User: The target is a DNA-binding protein from Mucilaginibacter: MTPALKAYIDSWLNEAGQDLLSAQRLREIEPMILDNACFHCQQAIEKYLKAFPIYHGLDIERTHNIIFLLSECANFDPVFATIDPLNINAYAVQGCYPDSNLLPEVEEAKAYYQLALQVRFLVTERVVFA

The starting design is a 94-residue minibinder: DDDDDDDDEDNVELLQLMQAQKPRMQALLENLDDSEEGSEEAVEAFIEGFKEEVEELNEERRKKGKKKISEASIEAAAKLLRLALKLLIERRQQ

A model of the two together, with the target as the first chain:
């Protein structure tokens, strides 16, 4: 793997990690900002699922379609077919439409955060720089 | 742009339909023939049923003036369901 490719993959993983940190902090602050926390969970998941095919030599897909991203990841490891993405795509448009009706409860936001941690674990366990 | 909004809406409804498949997956596993041929037939029949439900969803979307869910998205969804089901069958037969 070239240093340039490693740096590119690292940039996606680092940005996904920043989204997860943002989601964590938005769930811990008073009052909690749960819609923005879920948005950042969606962003983290998208970025992790984009990094994995790039690690395997594919070009990046310019899509927000989690189903498509999971399908691409599943080509390299079928464990990605076992991920339950919940309704995460609904948060991809957070803030674009003020009446989107995306007002998550605490338990819903926790579920999306746990999903993002699951995706992080699966991707980072498999993306190895030796 | 408007394409981003349409893509996100397509994803939401398709994801919800995929998740609605869970009772059908459980019923398949409970009634599964242990032969390799029987399980492959059951999986493909399941996928055909899912695609029929996507056709119904696309018909309802057309009545609302929405674009069709793309064939690429449908095939990606079908692939994920097929792989998940095959993994569950393998685990059950262990």
């Amino acid at each position: 793997m070239t240093p340039a490719l490693k740096a590119y993959i690292d940039s996606w993983l680092n940005e996904a990690g920043q989204d997860l940190l943002s989601a964590q902090r938005l769930r811990e602050i008073e009052p909690m900002i749960l819609d923005n926390a879920c948005f950042h969970c969606q962003q983290a998941i998208e970025k992790y699922l984009k990094a994995f095919p790039i690690y395997h030599g594919l070009d990046i897909e310019r899509t927000h379609n989690i189903i498509f991203l999971l399908s691409e990841c599943a080509n390299f490891d079928p464990v990605f077919a076992t991920i339950d993405p919940l309704n995460i795509n609904a948060y991809a448009v957070q803030g674009c439409y003020p009446d989107s009706n995306l007002l998550p409860e605490v338990e819903e936001a926790k579920a999306y955060y746990q999903l993002a941690l699951q995706v992080r674990f699966l991707v980072t366990e498999r993306v190895v720089f030796a | 742009d408007d394409d981003d909004d349409d893509d996100d809406e397509d994803n939401v409804e398709l994801l919800q339909l995929m998740q609605a498949q869970k009772p059908r997956m459980q019923a398949l596993l409970e009634n599964l023939d242990d032969s390799e041929e029987g399980s492959e037939e059951a999986v493909e029949a399941f996928i055909e049923g899912f695609k029929e439900e996507v056709e119904e969803l696309n018909e309802e979307r057309r009545k609302k003036g929405k674009k069709k869910i793309s064939e690429a998205s449908i095939e990606a969804a079908a692939k994920l369901l097929r792989l998940a089901l095959k993994l569950l069958i393998e685990r059950r037969q262990q």

How does it sit?

Expert: Every structure and outcome here is a model's prediction, not a measurement.

The binder uses helices 1 and 3. Its Leu14, Leu15, Met18 and Leu80 gather around target Ile67, with Leu80 also reaching Leu70, Ser71 and Ala81. Binder Gln19 hydrogen-bonds to target Asp84, and Lys22 forms a salt bridge with it. Binder Asn11 hydrogen-bonds to target Asn65, and Lys79 to Ser71 and Asn75.

User: What do Gln19Arg and Ala72Arg do to the binder?

Expert: Predicted affinity rises, and this mutant becomes the running best. Arg19 trades glutamine's hydrogen bonds to target Asp84 and the Leu86 backbone for a salt bridge with Asp84. Ala72 has no steady contact, whereas Arg72 pairs with target Glu61 and rests on Phe68. Both put positive charge beside an acid, so either could contribute.

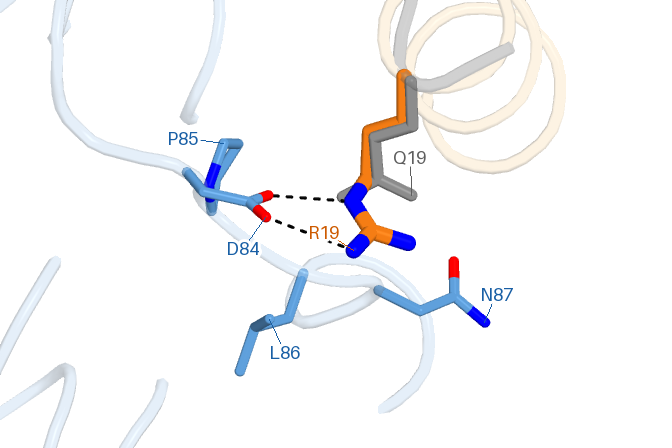
Gln19Arg near target Asp84 and Leu86, with the old side chain gray, the new one orange and target residues blue. Throughout, dashed lines are the polar contacts of just the one model drawn; the discussion ignores those that don't recur across predictions.

User: What about Ala76Arg with Leu80Glu?

Expert: Computed binding drops sharply, and no reliable pose emerges. In the running best, both original residues touch target Ile67. Putting charges against that greasy surface is probably costly, though the edits cannot be separated.

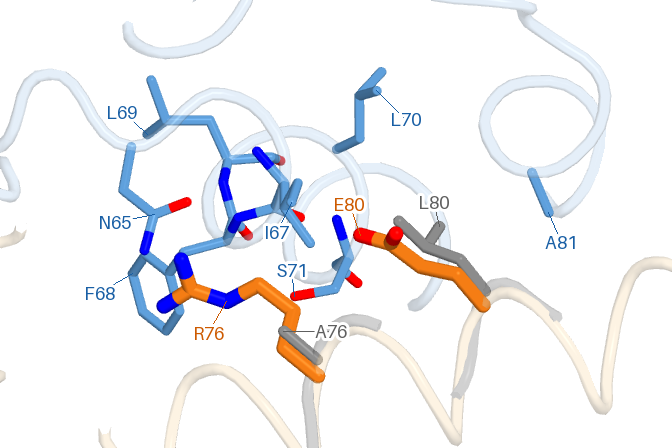
Ala76Arg and Leu80Glu, overlaid on the earlier pose, near target Ile67, Phe68 and Leu70.

User: And Asp3Met with Asp8Ile?

Expert: They are predicted to be tolerated, leaving the running best unchanged. Position 3 goes from no steady contact to touching target His64 and Asn65, while position 8 moves from His64 to Ala92 and Val93. Both lie in a loop, which may be too mobile to benefit.

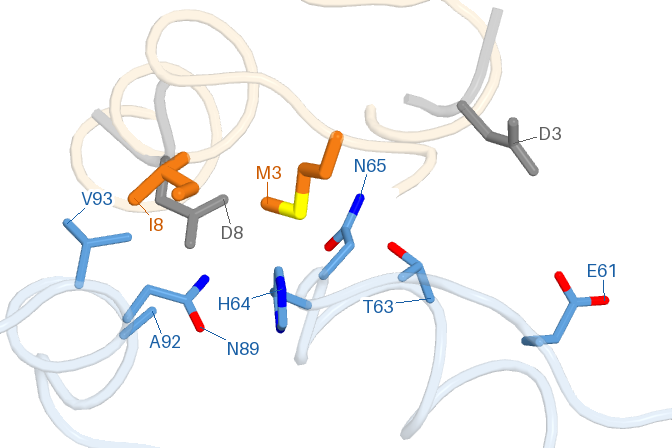
Asp3Met and Asp8Ile near target His64, Asn65, Ala92 and Val93.

User: How do Val12Lys and Leu80Phe fare?

Expert: The mutant scores far below the running best, with no dependable pose. Val12 normally lies against target Asn89 and Ala90, and Leu80 against the Ile67 patch. A long charged chain at one site or a bulky ring at the other could disturb the fit.

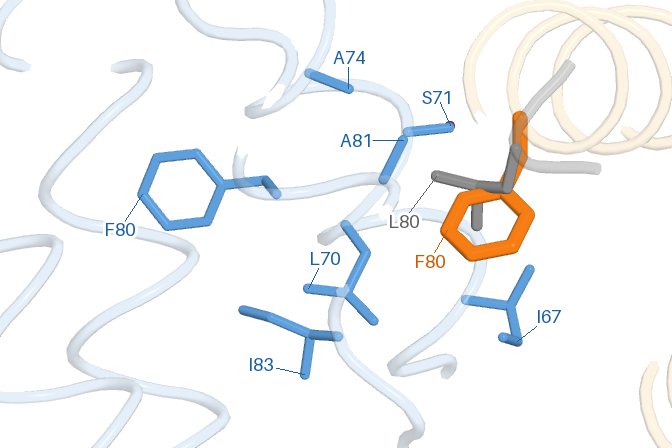
Leu80Phe near target Ile67, Leu70 and Ala81.

User: What if Leu80Phe comes with Leu14Thr and Leu15Met?

Expert: Computed binding holds roughly steady, so the running best stays. Thr14 loses leucine's contact with target Ile67, but Met15 spreads beyond Pro85 to Ile67 and Asn89. Binder Phe80 keeps Ile67, Leu70 and Ala81. The ring can fit, which casts suspicion on Val12Lys in the previous mutant, unless these accompanying edits make room for it.

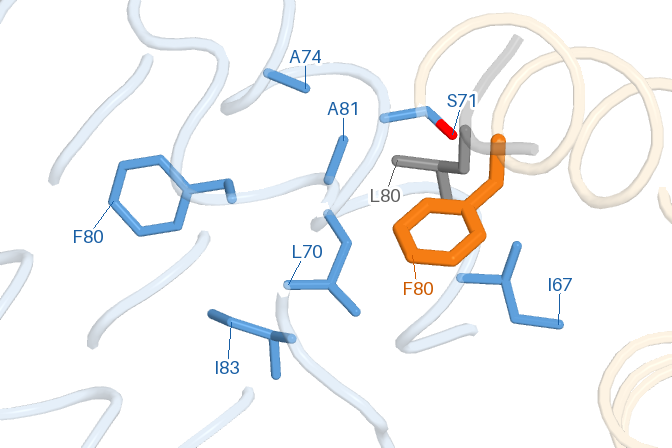
Leu80Phe beside target Ile67, Leu70, Ser71 and Ala81.

User: How about Lys22Glu, Ser73Gln and Ala77Met?

Expert: Predicted affinity falls, and the edits are dropped. Gln73 preserves serine's hydrogen bond to target Asn65, and Met77 makes fuller contact with Ile67, though binder Leu14 and Ala76 lose theirs. Glu22 replaces a salt bridge with negative charge close to target Asp84, making repulsion a plausible cause.

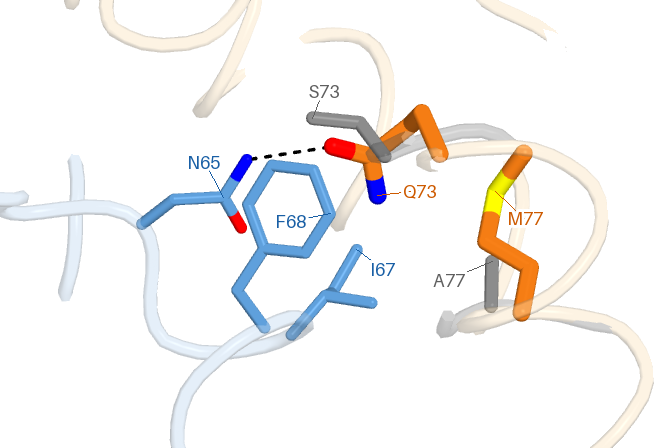
Ser73Gln and Ala77Met near target Asn65, Ile67 and Phe68.

User: What happens with Asn11Ser, Leu14Glu and Arg72Asn?

Expert: The combination is predicted to be damaging and is discarded. Ser11 loses the hydrogen bond to target Asn65, Glu14 sets a charge against Ile67, and Asn72 gives up the Glu61 salt bridge and only grazes Phe68. Any of these might matter.

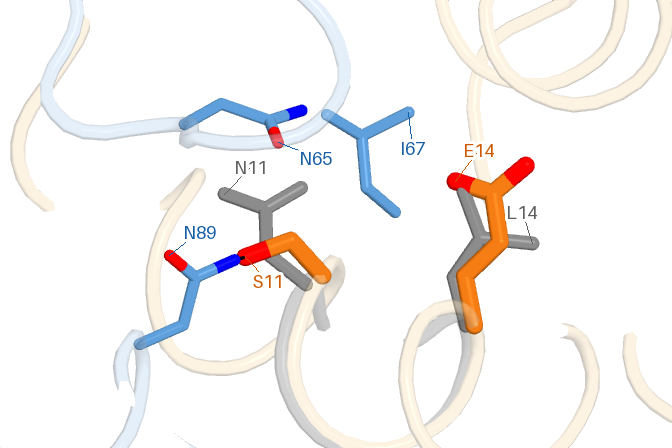
Asn11Ser and Leu14Glu near target Asn65, Ile67 and Asn89.

User: And Glu9Ala with Leu87Val?

Expert: This scores level with the running best and is not kept. Position 9, previously without steady contact, just brushes target Val93. Binder Val87 retains leucine's contact with target Pro78 and adds Thr82, so a smaller hydrophobic residue seems sufficient.

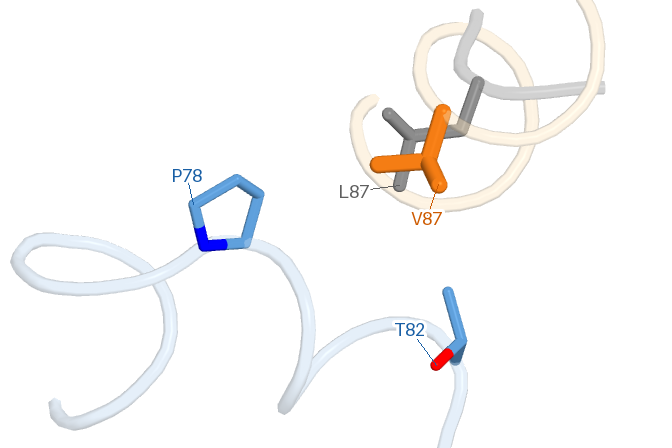
Leu87Val beside target Pro78 and Thr82.

User: What does Arg19Met do alone?

Expert: Predicted affinity falls steeply, so arginine stays. Methionine still lies against target Leu86 but cannot form the salt bridge with Asp84. This isolated edit suggests that the charged tip matters and that a long greasy chain is no substitute.

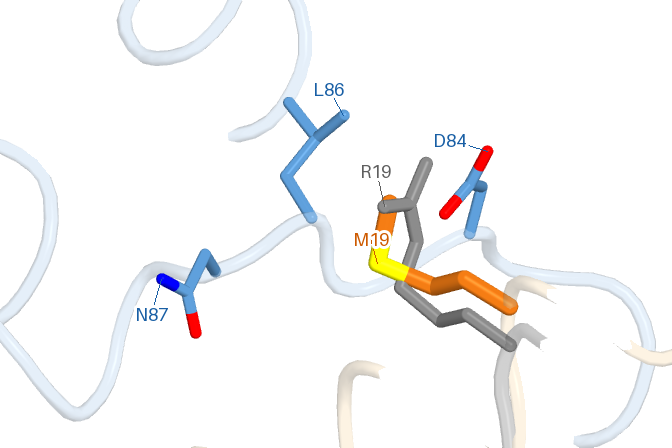
Arg19Met beside target Asp84 and Leu86.

User: And Asn11Ser alone?

Expert: It is predicted to be tolerated, without displacing the running best. This time serine keeps the hydrogen bond to target Asn65, along with the Asn89 contact. The earlier loss therefore more likely involves Leu14Glu or Arg72Asn.

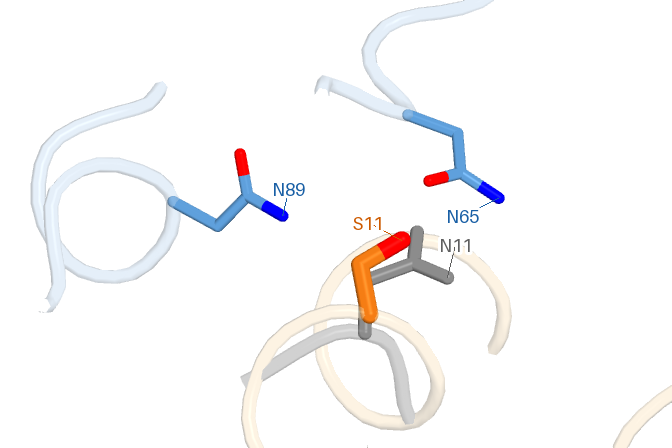
Asn11Ser beside target Asn65 and Asn89.

User: What about Ser73Leu?

Expert: Computed binding goes up, making this the running best. Serine's hydrogen bond to target Asn65 gives way to leucine's contacts with Ile67 and Phe68, and covering those hydrophobic side chains probably explains the gain. Binder Arg19 also picks up a hydrogen bond to the target's Leu86 backbone. Binder Lys22 loses its salt bridge, which appears dispensable.

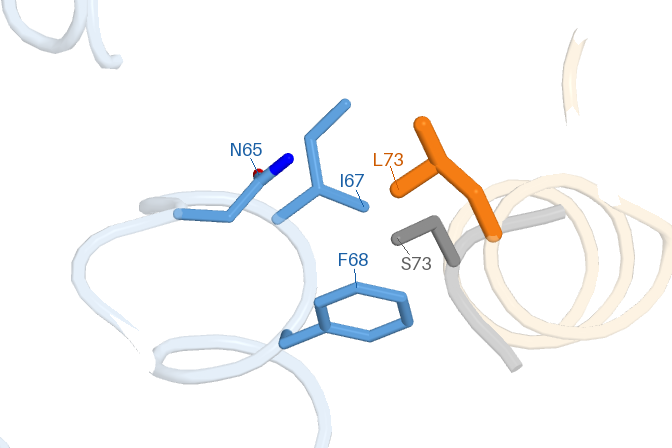
Ser73Leu near target Asn65, Ile67 and Phe68.

User: How do Met18Tyr, Arg72Met and Leu80Asn compare?

Expert: Predicted affinity is essentially unchanged, and they are not carried forward. Tyr18 keeps target Ile67 and adds Pro85. Met72 retains Phe68 without the Glu61 salt bridge. Asn80 trades leucine's packing on Ile67 and Leu70 for a hydrogen bond to the Ile67 backbone. Gains may offset losses, but neither that bridge nor a hydrophobic residue at 80 looks indispensable.

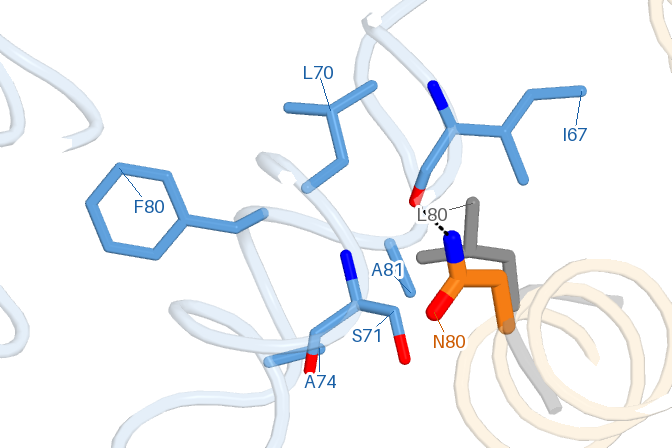
Leu80Asn near target Ile67, Ser71 and Ala81.

User: And Leu15Thr, Lys79Asn and Leu80Ile?

Expert: Together they are predicted to be advantageous and become the running best. Thr15 still touches target Ile67, Asn79 keeps lysine's hydrogen bonds to Ser71 and Asn75, and Ile80 covers the same patch as leucine. Binder Ala76 gains a backbone hydrogen bond to target Ser71, and Val12 touches Asn87. Such similar contacts do not clearly explain the gain or single out an edit.

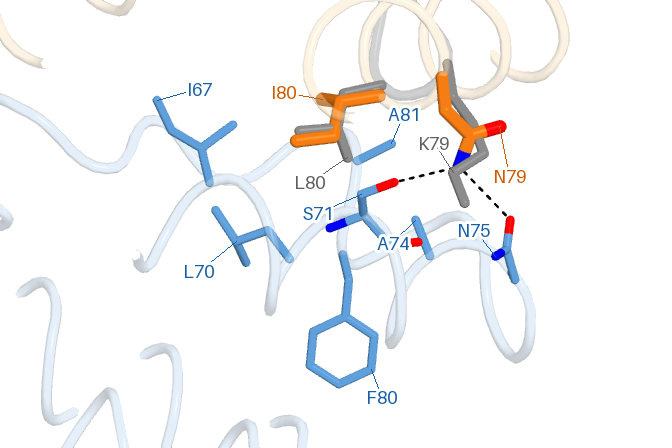
Lys79Asn and Leu80Ile near target Ile67, Ser71, Asn75 and Ala81.

User: What comes of Leu73Ile, Asn79Lys and Ala84Leu?

Expert: Computed binding goes down, so they are set aside. Ile73 shifts from target Ile67 to Asn65 and Phe68, and binder Leu84 touches Thr82 instead of Ala81. Lys79 gains a salt bridge with target Glu72 but loses the hydrogen bonds to Ser71. Binder Thr15 also leaves Ile67. A poorer fit around Ile67 and Ser71 may outweigh the new bridge.

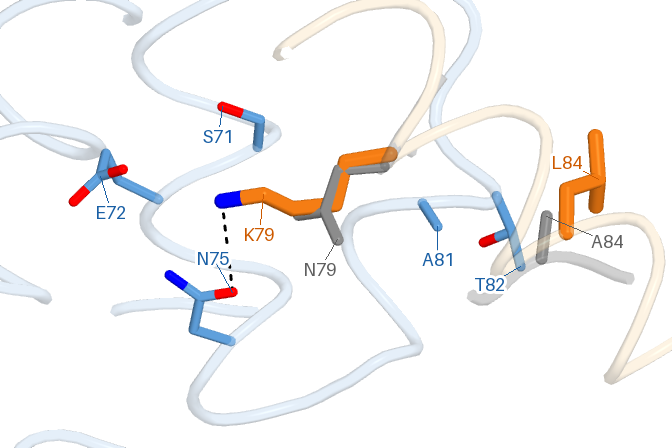
Asn79Lys and Ala84Leu near target Ser71, Glu72, Asn75 and Thr82.

User: What about Arg19Phe, Ala76Glu and Ile80Asp?

Expert: They are predicted to be severely damaging, and the pose becomes uncertain. The mutant removes the arginine paired with target Asp84 and puts acids where the binder meets Phe68, Ile67 and Leu70. Each change could plausibly hurt.

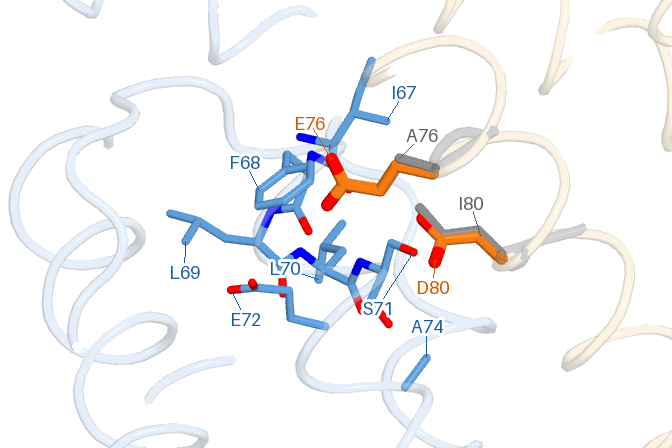
Ala76Glu and Ile80Asp, overlaid on the earlier pose, near target Ile67, Phe68 and Leu70.

User: And Arg19Phe with Leu14Ile and Ala84Ile?

Expert: This scores far below the running best. Phe19 touches target Asp84 but loses both the salt bridge and the hydrogen bond to the Leu86 backbone. Ile14 now barely reaches target Ile67, while binder Ile84 keeps alanine's contact with Ala81. Given Arg19Met, losing arginine is the likeliest cause.

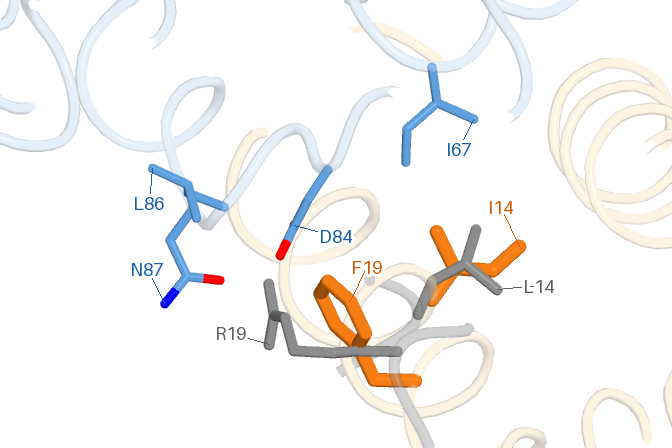
Leu14Ile and Arg19Phe near target Ile67, Asp84 and Leu86.

User: Which design is best overall?

Expert: The one carrying Leu15Thr, Gln19Arg, Ala72Arg, Ser73Leu, Lys79Asn and Leu80Ile. It scores far above the start, with a confidently predicted interface: DDDDDDDDEDNVELTQLMRAQKPRMQALLENLDDSEEGSEEAVEAFIEGFKEEVEELNEERRKKGKKKISERLIEAAANILRLALKLLIERRQQ

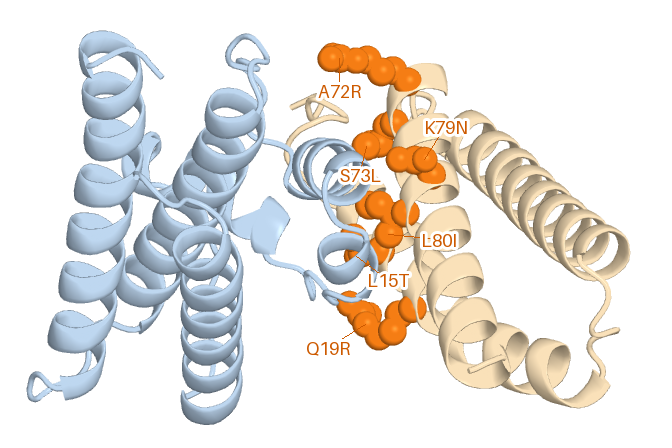
The final complex, with the target pale blue, the binder pale orange and side chains that differ from the start as orange spheres.

User: What does this target want from a binder?

Expert: The predictions favor arginine at binder position 19, paired with target Asp84, and uncharged cover over target Ile67 from positions 14, 15, 18, 73 and 80. Leucine at 73 has the support of an isolated edit. The best design has isoleucine at 80, though phenylalanine and asparagine are tolerated in combinations.

Around this core, they favor hydrogen-bonding side chains at 11 and 79, facing target Asn65, Ser71 and Asn75, and a long side chain at 72 over Phe68. Alanine at 76 and leucine or valine at 87 complete the fit.

The clearest thing to avoid is a hydrophobic replacement for Arg19. Acids at 14, 22 and 80, either charge at 76, and lysine at 12 also look unfavorable, though that evidence comes only from combined edits.